# Fitting a nanobody to molybdenum cofactor guanylyltransferase

How does a protein grip a site rich in glycine and arginine? Glycine offers little but backbone, while arginine is long, flexible and positively charged. This is the problem that molybdenum cofactor guanylyltransferase poses to a nanobody. All structures here are modeled, and the effects on binding are estimates that no experiment has tested.

Target: MSRIIGLILSGGAGSRLGGVNKGLVDIAGKPLAAHVYDRLAPQVDAVYLSANHDQAAYRNICANIIEDQPEFYRDGPLAGLHSLIPYVDADDLIQVVTCDAPLLPRDLVAVQQDYLRAHQLDAVWPSDGERDHYGVLMVKGRCLPELTQLLKDQKRRIRDFLTQMNSGAVPFADPTAFINGNDSAALERIATILKDKTC

Starting nanobody: QVQLVESGGGLVRTGGSLRLSCAASGSLNIFYLFKWYRQAPGLQREWIATIGDEDGNDYASSVEGRFTGSRENEETVYLYLNNLEPEDTAVYYCEVEDLLEDDDYWGQGTQVTVSS

Here is the predicted structure of the unmutated complex.
């Protein structure tokens, strides 16, 4: 039976906010990445967290920490996804999320999986009618080996990976579900929503 | 939305050096790259450097060994232009590529003029 594997991406040049790792900033009583973990973990069979810094602190949130391979160290989100290859099988599904998106729908994985099957796709991501959220990618494990050549060819964007396969956007109605904690205003919005307890 | 401010361009003699800087402001995602391009009069914009998180920068062959990129922090990068020649005369552009979304951001450019 195939598994669903969660991957939280926390690395990258923009992973810090005012010198502090974004994923470790406290919002509504716990770290931002812990909110993401709490949304993702009930929906998947296992969770890995990709981090090139602060691994000890991140281990307080997720037991399975992985780093970029040396050849592709800090080569963007595809390097983080590539680091998952040894831990997944071809028939697994991978749900990627970023450490700064704490309001993920609680049915995200089920909705994306159903859409991927119904449309015979290799990869899907949510679209909220205003924007595509490629950082919330579901992809078949069999697609991951292609990452090695893409990275060697200096391709770094999630969309460069998606052009290699049958992929499509999944409609989601609520754009607030995919807010990233990229600045103080976004973090304040997130905190307000989390305090309301309807999410 | 990200705004980029380039600075450090100017007039310099052949063999001279300049330091260009690019400072980003606004809401950067967790995955992005700074890149440097240049455009000489009448030519297409040319990629010249990609600035990594660490010492893993990439350079176009036309500038390798003479130009060096560096990162000061999450929002600021430099390009050191050494041993400048008249053919290096161009407008130099900074770009931020968002690796998670379809948005790329460009500065307005800074003029570098190399006199003989």
């Amino acid at each position: 039976m195939s598994r669903i594997i969660g991957l939280i991406l926390s690395g990258g040049a923009g992973s810090r906010l005012g010198g502090v790792n974004k994923g470790l900033v406290d919002i509504a009583g716990k770290p931002l990445a812990a909110h993401v973990y709490d949304r993702l973990a009930p929906q998947v069979d296992a969770v890995y967290l990709s981090a090139n810094h602060d691994q000890a602190a991140y281990r307080n949130i997720c037991a399975n920490i992985i780093e970029d391979q040396p050849e592709f160290y800090r080569d963007g989100p595809l390097a983080g996804l590539h680091s998952l290859i040894p831990y997944v099988d071809a028939d697994d599904l991978i749900q990627v999320v970023t450490c700064d998106a704490p309001l993920l729908p609680r049915d995200l994985v089920a909705v994306q999986q159903d859409y991927l099957r119904a449309h015979q796709l290799d990869a899907v991501w949510p679209s909220d009618g205003e924007r595509d959220h490629y950082g919330v990618l579901m992809v078949k494990g069999r697609c991951l080996p292609e990452l090695t050549q893409l990275l060697k060819d200096q391709k770094r964007r999630i969309r460069d990976f998606l052009t290699q396969m049958n992929s499509g956007a999944v409609p989601f109605a609520d754009p607030t579900a995919f807010i990233n904690g990229n600045d103080s205003a976004a973090l304040e919005r997130i905190a307000t929503i989390l305090k309301d307890k309807t999410c | 939305q990200v705004q980029l401010v380039e600075s450090g361009g100017g007039l310099v003699r052949t063999g001279g050096s300049l330091r260009l800087s690019c400072a980003a402001s606004g809401s950067l995602n967790i995955f992005y790259l700074f890149k440097w391009y240049r455009q000489a009069p009448g030519l297409q914009r040319e990629w010249i450097a990609t600035i990594g998180d660490e010492d893993g920068n990439d350079y176009a062959s036309s500038v390798e060994g003479r130009f060096t990129g560096s990162r000061e922090n999450e929002e600021t990068v430099y390009l050191y232009l050494n041993n400048l020649e008249p053919e290096d005369t161009a407008v130099y552009y900074c770009e931020v590529e968002d690796l998670l979304e379809d948005d790329d951001y460009w500065g307005q450019g800074t003029q570098v003029t190399v006199s003989s």

Numbering runs sequentially along each chain, with no antibody scheme. Every mutation is in the binder, and each candidate is built from, and compared with, the best design so far.

## Aspartate 104 to serine

Binder Asp104, in the CDR3 loop, forms a salt bridge with target Arg157. What happens when it becomes a neutral serine?

Predicted binding is essentially unchanged, so the starting design stays. Ser104 makes no steady contact with the target. The bridge may be dispensable because binder Glu97 also pairs with that arginine.

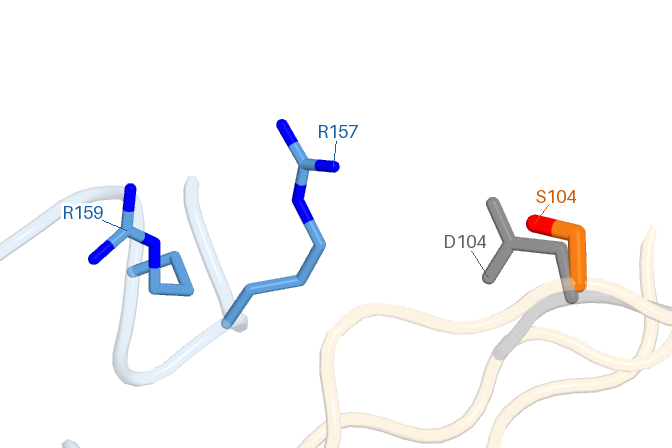
Aspartate 104 to serine, with the old side chain gray, the new one orange, and target Arg157 and Arg159 blue. Dashes in these pictures mark polar contacts in a single prediction; the description keeps to bonds found in a majority of the models.

## Asparagine 29 to aspartate

In CDR1, binder Asn29 hydrogen-bonds to target Asn182. How does aspartate, similar in shape but charged, compare?

The mutation is predicted to be harmless, but brings no gain and is set aside. Asp29 keeps the hydrogen bond, plausibly because both side chains can accept one.

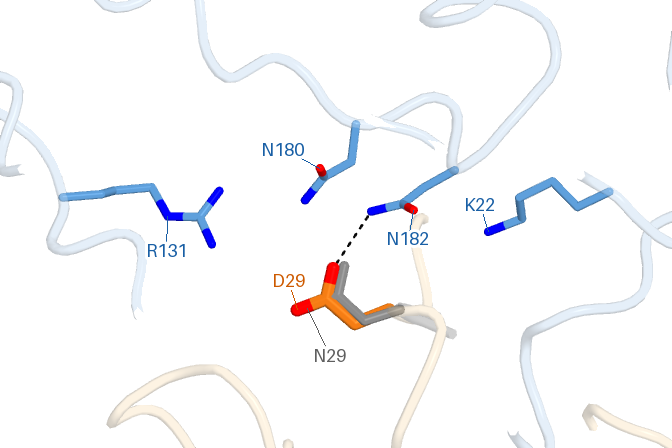
Asparagine 29 to aspartate, with target Lys22, Arg131, Asn180 and Asn182.

## Phenylalanine 31 to proline

Binder Phe31 lies against target Leu9, Gly11, Gly12, Gly76 and Pro77. What does proline do here?

It is predicted to weaken binding greatly and is discarded. Pro31 reaches only target Pro77, and neighboring binder Ile30 loses its backbone hydrogen bond to target Gly14. Proline probably leaves the aromatic ring's space unfilled, and its constrained backbone may also distort the loop.

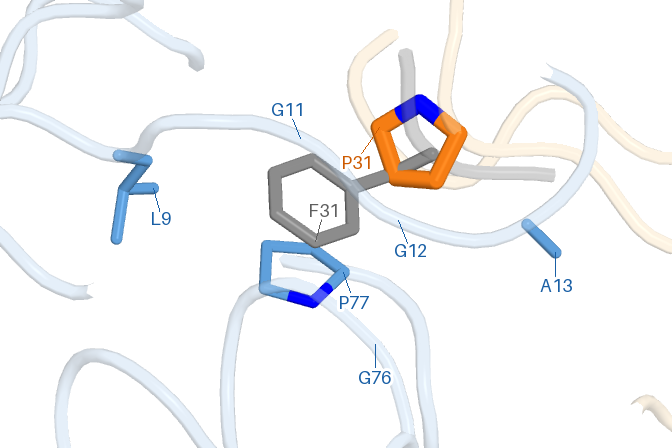
Phenylalanine 31 to proline, with target Leu9, Gly11, Gly12, Gly76 and Pro77.

## Serine 27 to threonine and asparagine 29 to histidine

Binder Ser27 and Asn29 hydrogen-bond to target Asp183 and Asn182, respectively. What follows from enlarging both?

There is no clear predicted gain or loss, and neither mutation is kept. Thr27 preserves its hydrogen bond and rests against target Asn182, which His29 only grazes. The hydrogen bond from position 29 seems to matter little.

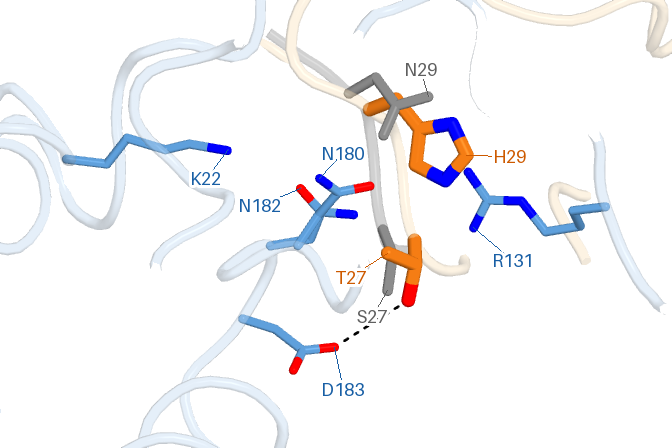
Serine 27 to threonine and asparagine 29 to histidine, with target Asn180, Asn182 and Asp183.

## Tyrosine 32 to aspartate and leucine 33 to phenylalanine

Binder Tyr32 covers target Ala13 and Gly14, while binder Leu33 meets target Arg156. What if the first gives up a ring and the second acquires one?

The pair is computed to be unfavorable and is dropped. Asp32 scarcely reaches the tyrosine's partners, and Phe33 lies against target Ala13 and Gly76. Binder Ile30 switches its backbone hydrogen bond from target Gly14 to Gly12. The loop may sit less well, though neither mutation can be blamed alone.

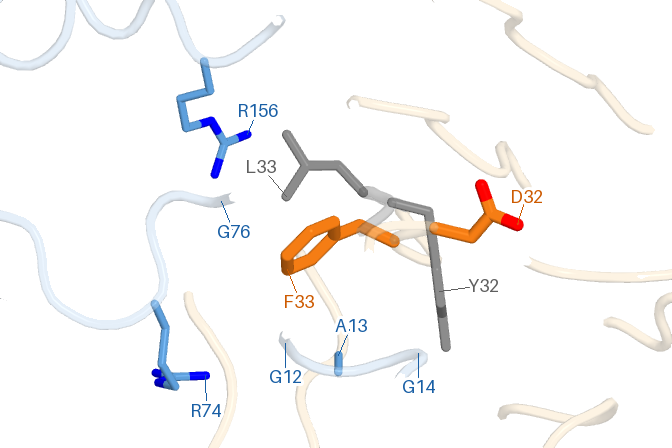
Tyrosine 32 to aspartate and leucine 33 to phenylalanine, with target Ala13, Gly14, Gly76 and Arg156.

## Isoleucine 30 to leucine

Binder Ile30 touches target Gly14, Ser15, Lys22 and Thr98. Does it matter where this hydrophobic side chain branches?

Leucine is predicted to strengthen binding, making this the best design so far. Leu30 keeps the backbone hydrogen bond to target Gly14 and newly reaches target Gly11 and Cys99. Elsewhere, binder Glu54 gains a hydrogen bond to target His53, while binder Asn29 loses its own. Branching farther from the backbone may let leucine fill this space better.

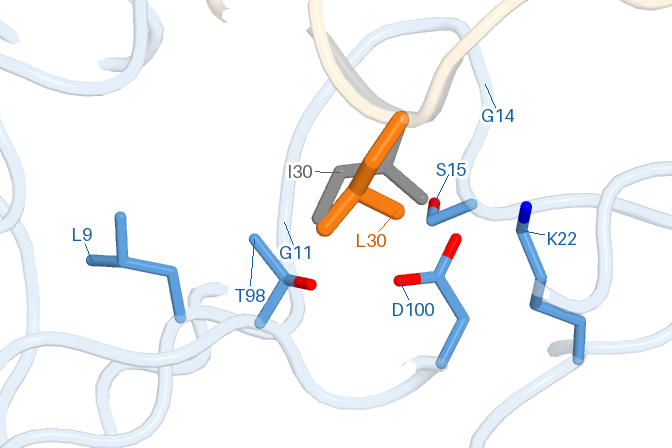
Isoleucine 30 to leucine, with target Gly11, Gly14, Ser15, Lys22 and Thr98.

## Glutamate 54 to aspartate

In CDR2, binder Glu54 hydrogen-bonds to target His53 and forms a salt bridge with target Arg74. How does a shorter acid fare?

Predicted binding holds about level, and glutamate stays. Asp54 loses the hydrogen bond but retains the bridge, suggesting that reaching the histidine is not essential.

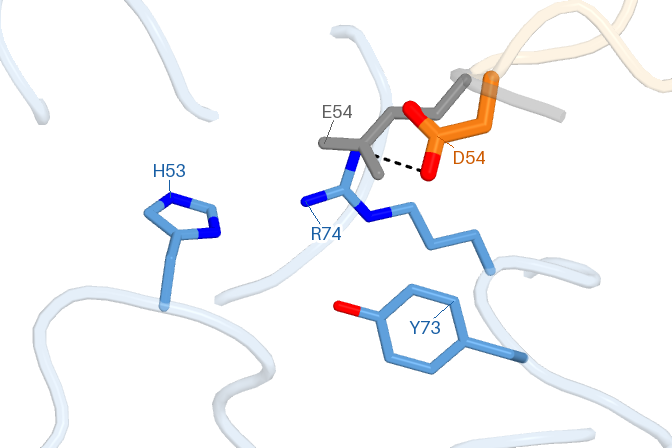
Glutamate 54 to aspartate, with target His53, Tyr73 and Arg74.

## Leucine 30 to isoleucine and leucine 99 to tyrosine

Binder Leu30 sits among target Gly11, Ser15, Thr98 and Cys99. Binder Leu99, in CDR3, touches target Pro77, Arg156 and Arg157, and shares a backbone hydrogen bond with target Ile158. What comes of replacing both leucines?

The result is a predicted loss, so both stay. Ile30 lacks the contacts with target Gly11 and Cys99, while Tyr99 keeps leucine's partners and adds target Gly76. Undoing the earlier gain probably contributes, leaving tyrosine's share uncertain.

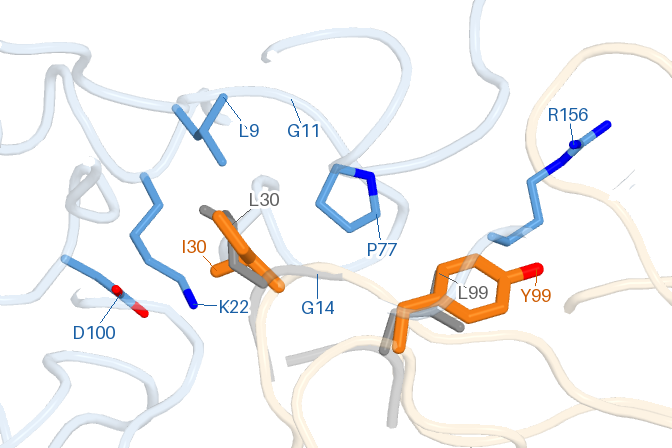
Leucine 30 to isoleucine and leucine 99 to tyrosine, with target Gly11, Gly14, Pro77 and Arg156.

## Glycine 52 to phenylalanine and aspartate 53 to glutamine

Binder Gly52 has no lasting target contact, while binder Asp53 touches target Ala13 and forms a salt bridge with target Arg74. What is the effect of adding a ring and removing a charge?

Predicted binding is improved, and this candidate becomes the best design so far. Phe52 rests against target Arg74 and Arg156, and Gln53 hydrogen-bonds to target Ser15, although binder Leu30 loses its backbone bond to target Gly14. Aromatic rings pair well with arginine's flat, charged end, which may explain the gain, but neither mutation is tested alone.

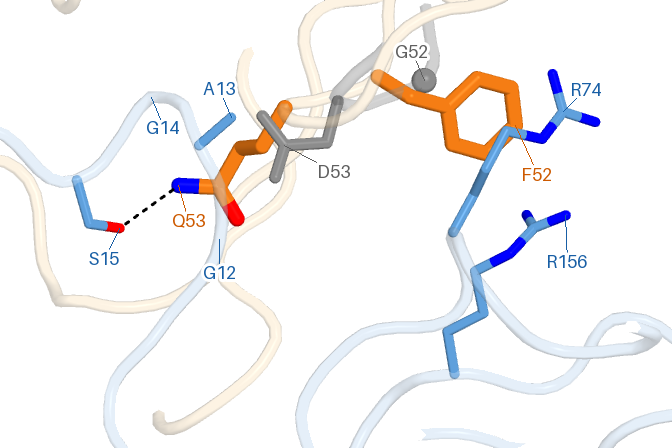
Glycine 52 to phenylalanine and aspartate 53 to glutamine, with target Ser15, Arg74 and Arg156.

## Asparagine 29 to glycine and glutamate 101 to aspartate

Binder Asn29 again hydrogen-bonds to target Asn182, and binder Glu101 forms a salt bridge with target Arg131. What if both are trimmed?

The pair is computed to be roughly neutral and is not adopted. Gly29 merely brushes target Lys22 and Asn182, while Asp101 maintains the bridge. Position 29 once more appears tolerant.

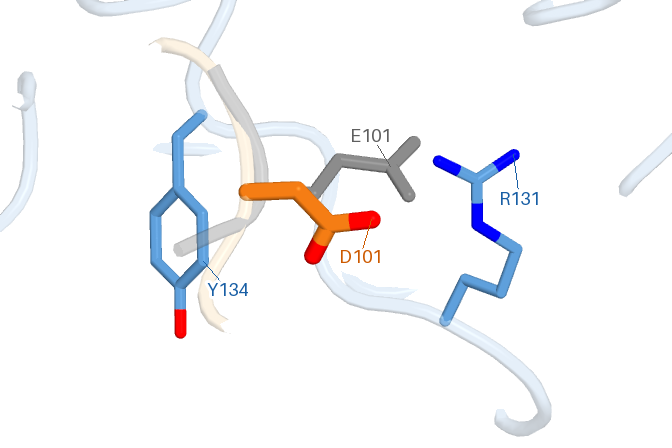
Glutamate 101 to aspartate, with target Arg131 and Tyr134.

## Glutamine 53 to tyrosine and leucine 99 to aspartate

Binder Gln53 hydrogen-bonds to target Ser15, and binder Leu99 lies against target Pro77, Arg156 and Arg157. How do a ring and an acid serve in their places?

Together they are predicted to be harmful, and neither is kept. Tyr53 trades the hydrogen bond for contact with target Ala13, and Asp99 forms a salt bridge with target Arg156. That bridge may not repay the cost of stripping water from aspartate, though the tyrosine could also be responsible.

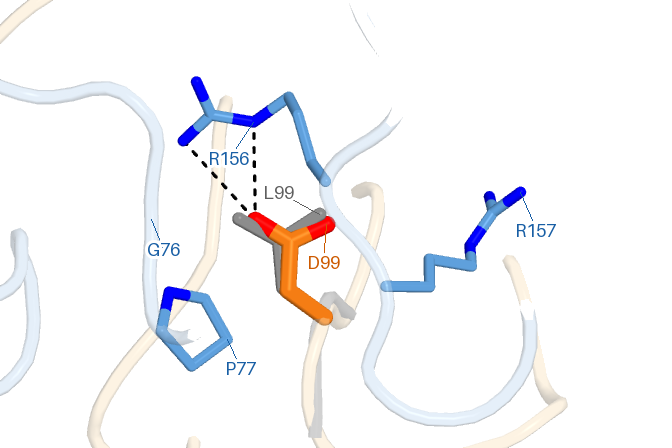
Leucine 99 to aspartate, with target Gly76, Pro77, Arg156 and Arg157.

## Glutamate 101 to glutamine

Binder Glu101 pairs with target Arg131. What happens when it keeps its length but loses its charge?

Predicted binding hardly moves, and glutamate remains. Gln101 hydrogen-bonds to the backbone of target Asp132 and Tyr134, perhaps offsetting the lost salt bridge.

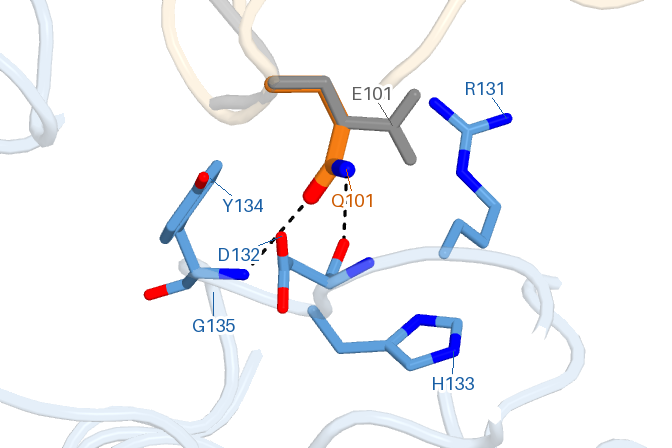
Glutamate 101 to glutamine, with target Arg131, Asp132 and Tyr134.

## Leucine 99 to phenylalanine

Binder Leu99 nestles against target Pro77, Arg156 and Arg157. How does a larger hydrophobic side chain compare?

Phenylalanine is predicted to weaken binding, so leucine stays. Phe99 keeps those contacts and adds target Gly76, but binder Phe52 loses touch with target Arg156, and CDR1's contacts shift. The ring may fit less well among its neighbors than leucine does.

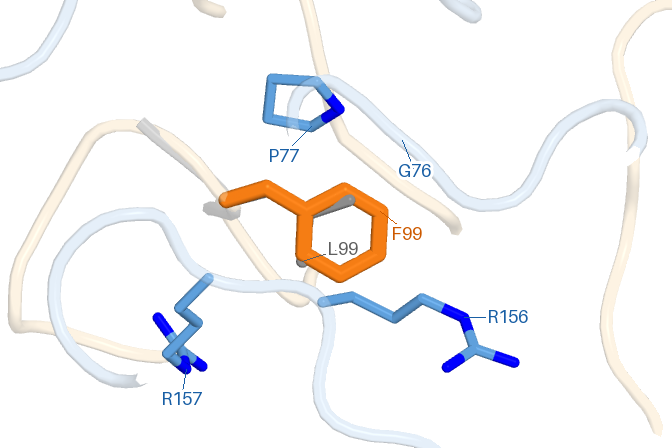
Leucine 99 to phenylalanine, with target Gly76, Pro77, Arg156 and Arg157.

## Glutamate 54 to threonine and leucine 99 to isoleucine

Binder Glu54 now touches target Gly12, His53, Tyr73 and Arg74, while binder Leu99 still meets target Pro77, Arg156 and Arg157. What do two side chains branched close to the backbone bring?

Predicted binding is reduced, and the pair is dropped. Thr54 retains only target Tyr73, whereas Ile99 keeps leucine's partners, although neighboring binder Leu100 loses contact with target Ile158. Either the shorter reach at 54 or the altered shape at 99 could be the cause.

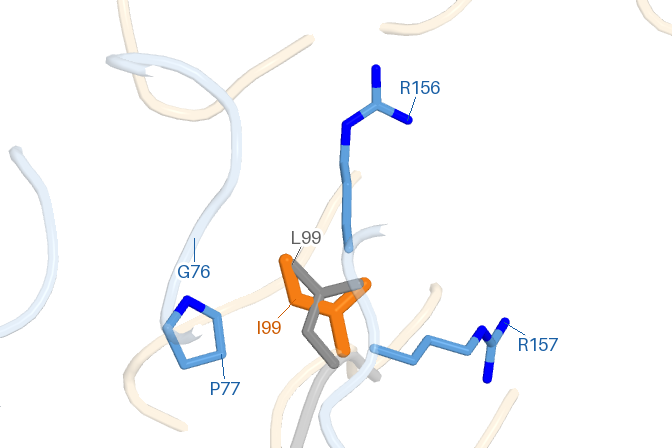
Leucine 99 to isoleucine, with target Gly76, Pro77, Arg156 and Arg157.

## Leucine 28 to isoleucine

Binder Leu28 only skims target Lys22 and Asn182. What does moving its branch do?

The mutation is predicted to be neither helpful nor harmful and is left out. Ile28 makes the same faint contacts, probably too slight for its shape to matter.

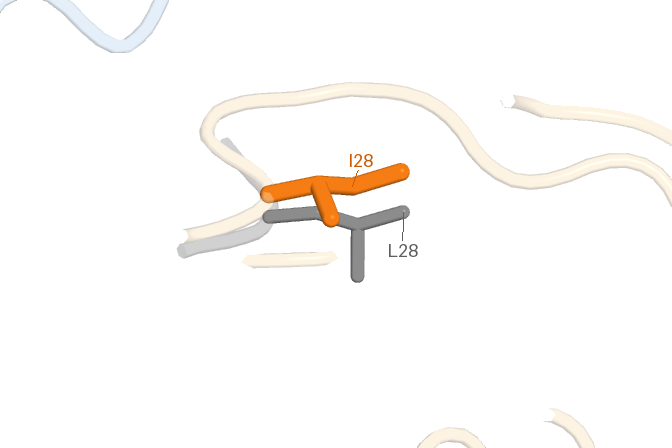
Leucine 28 to isoleucine, with no target residue near enough to be drawn.

## What this target wants from a binder

The best design overall carries isoleucine 30 to leucine, glycine 52 to phenylalanine and aspartate 53 to glutamine. It is predicted to bind more strongly than the starting nanobody, and its interface is modeled with confidence.

Final nanobody: QVQLVESGGGLVRTGGSLRLSCAASGSLNLFYLFKWYRQAPGLQREWIATIFQEDGNDYASSVEGRFTGSRENEETVYLYLNNLEPEDTAVYYCEVEDLLEDDDYWGQGTQVTVSS

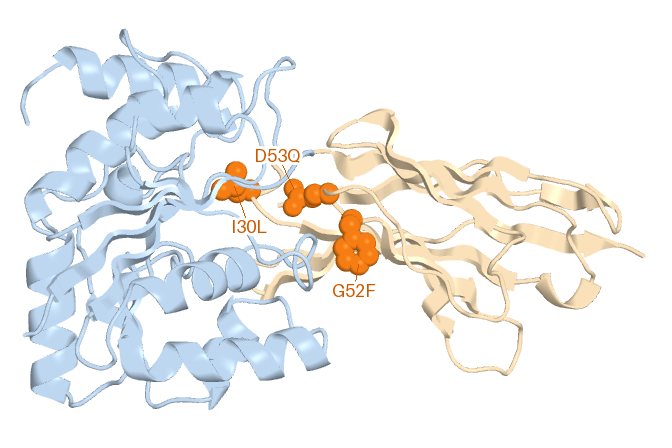
The final complex, with the target pale blue, the binder pale orange and the mutated side chains as orange spheres.

The predictions favor well-fitted hydrophobic side chains on the binder: leucine at 30 and phenylalanine at 31 against the target's glycine-rich loop, and leucine at 99 beside target Pro77. In CDR2, they favor the combination of aromatic Phe52, against target Arg74 and Arg156, and polar Gln53, with either acid at 54.

Binder acids also meet the surrounding target arginines, yet the charge at 101 or 104 can be removed individually at little predicted cost. Binder positions 27 to 29 tolerate the mutations tried.

The predictions argue against proline at 31, against aspartate at 32 combined with phenylalanine at 33, and against replacing binder Leu99, though only phenylalanine is tested there alone. For all its positive charge, this site appears to reward a matching shape more than another salt bridge.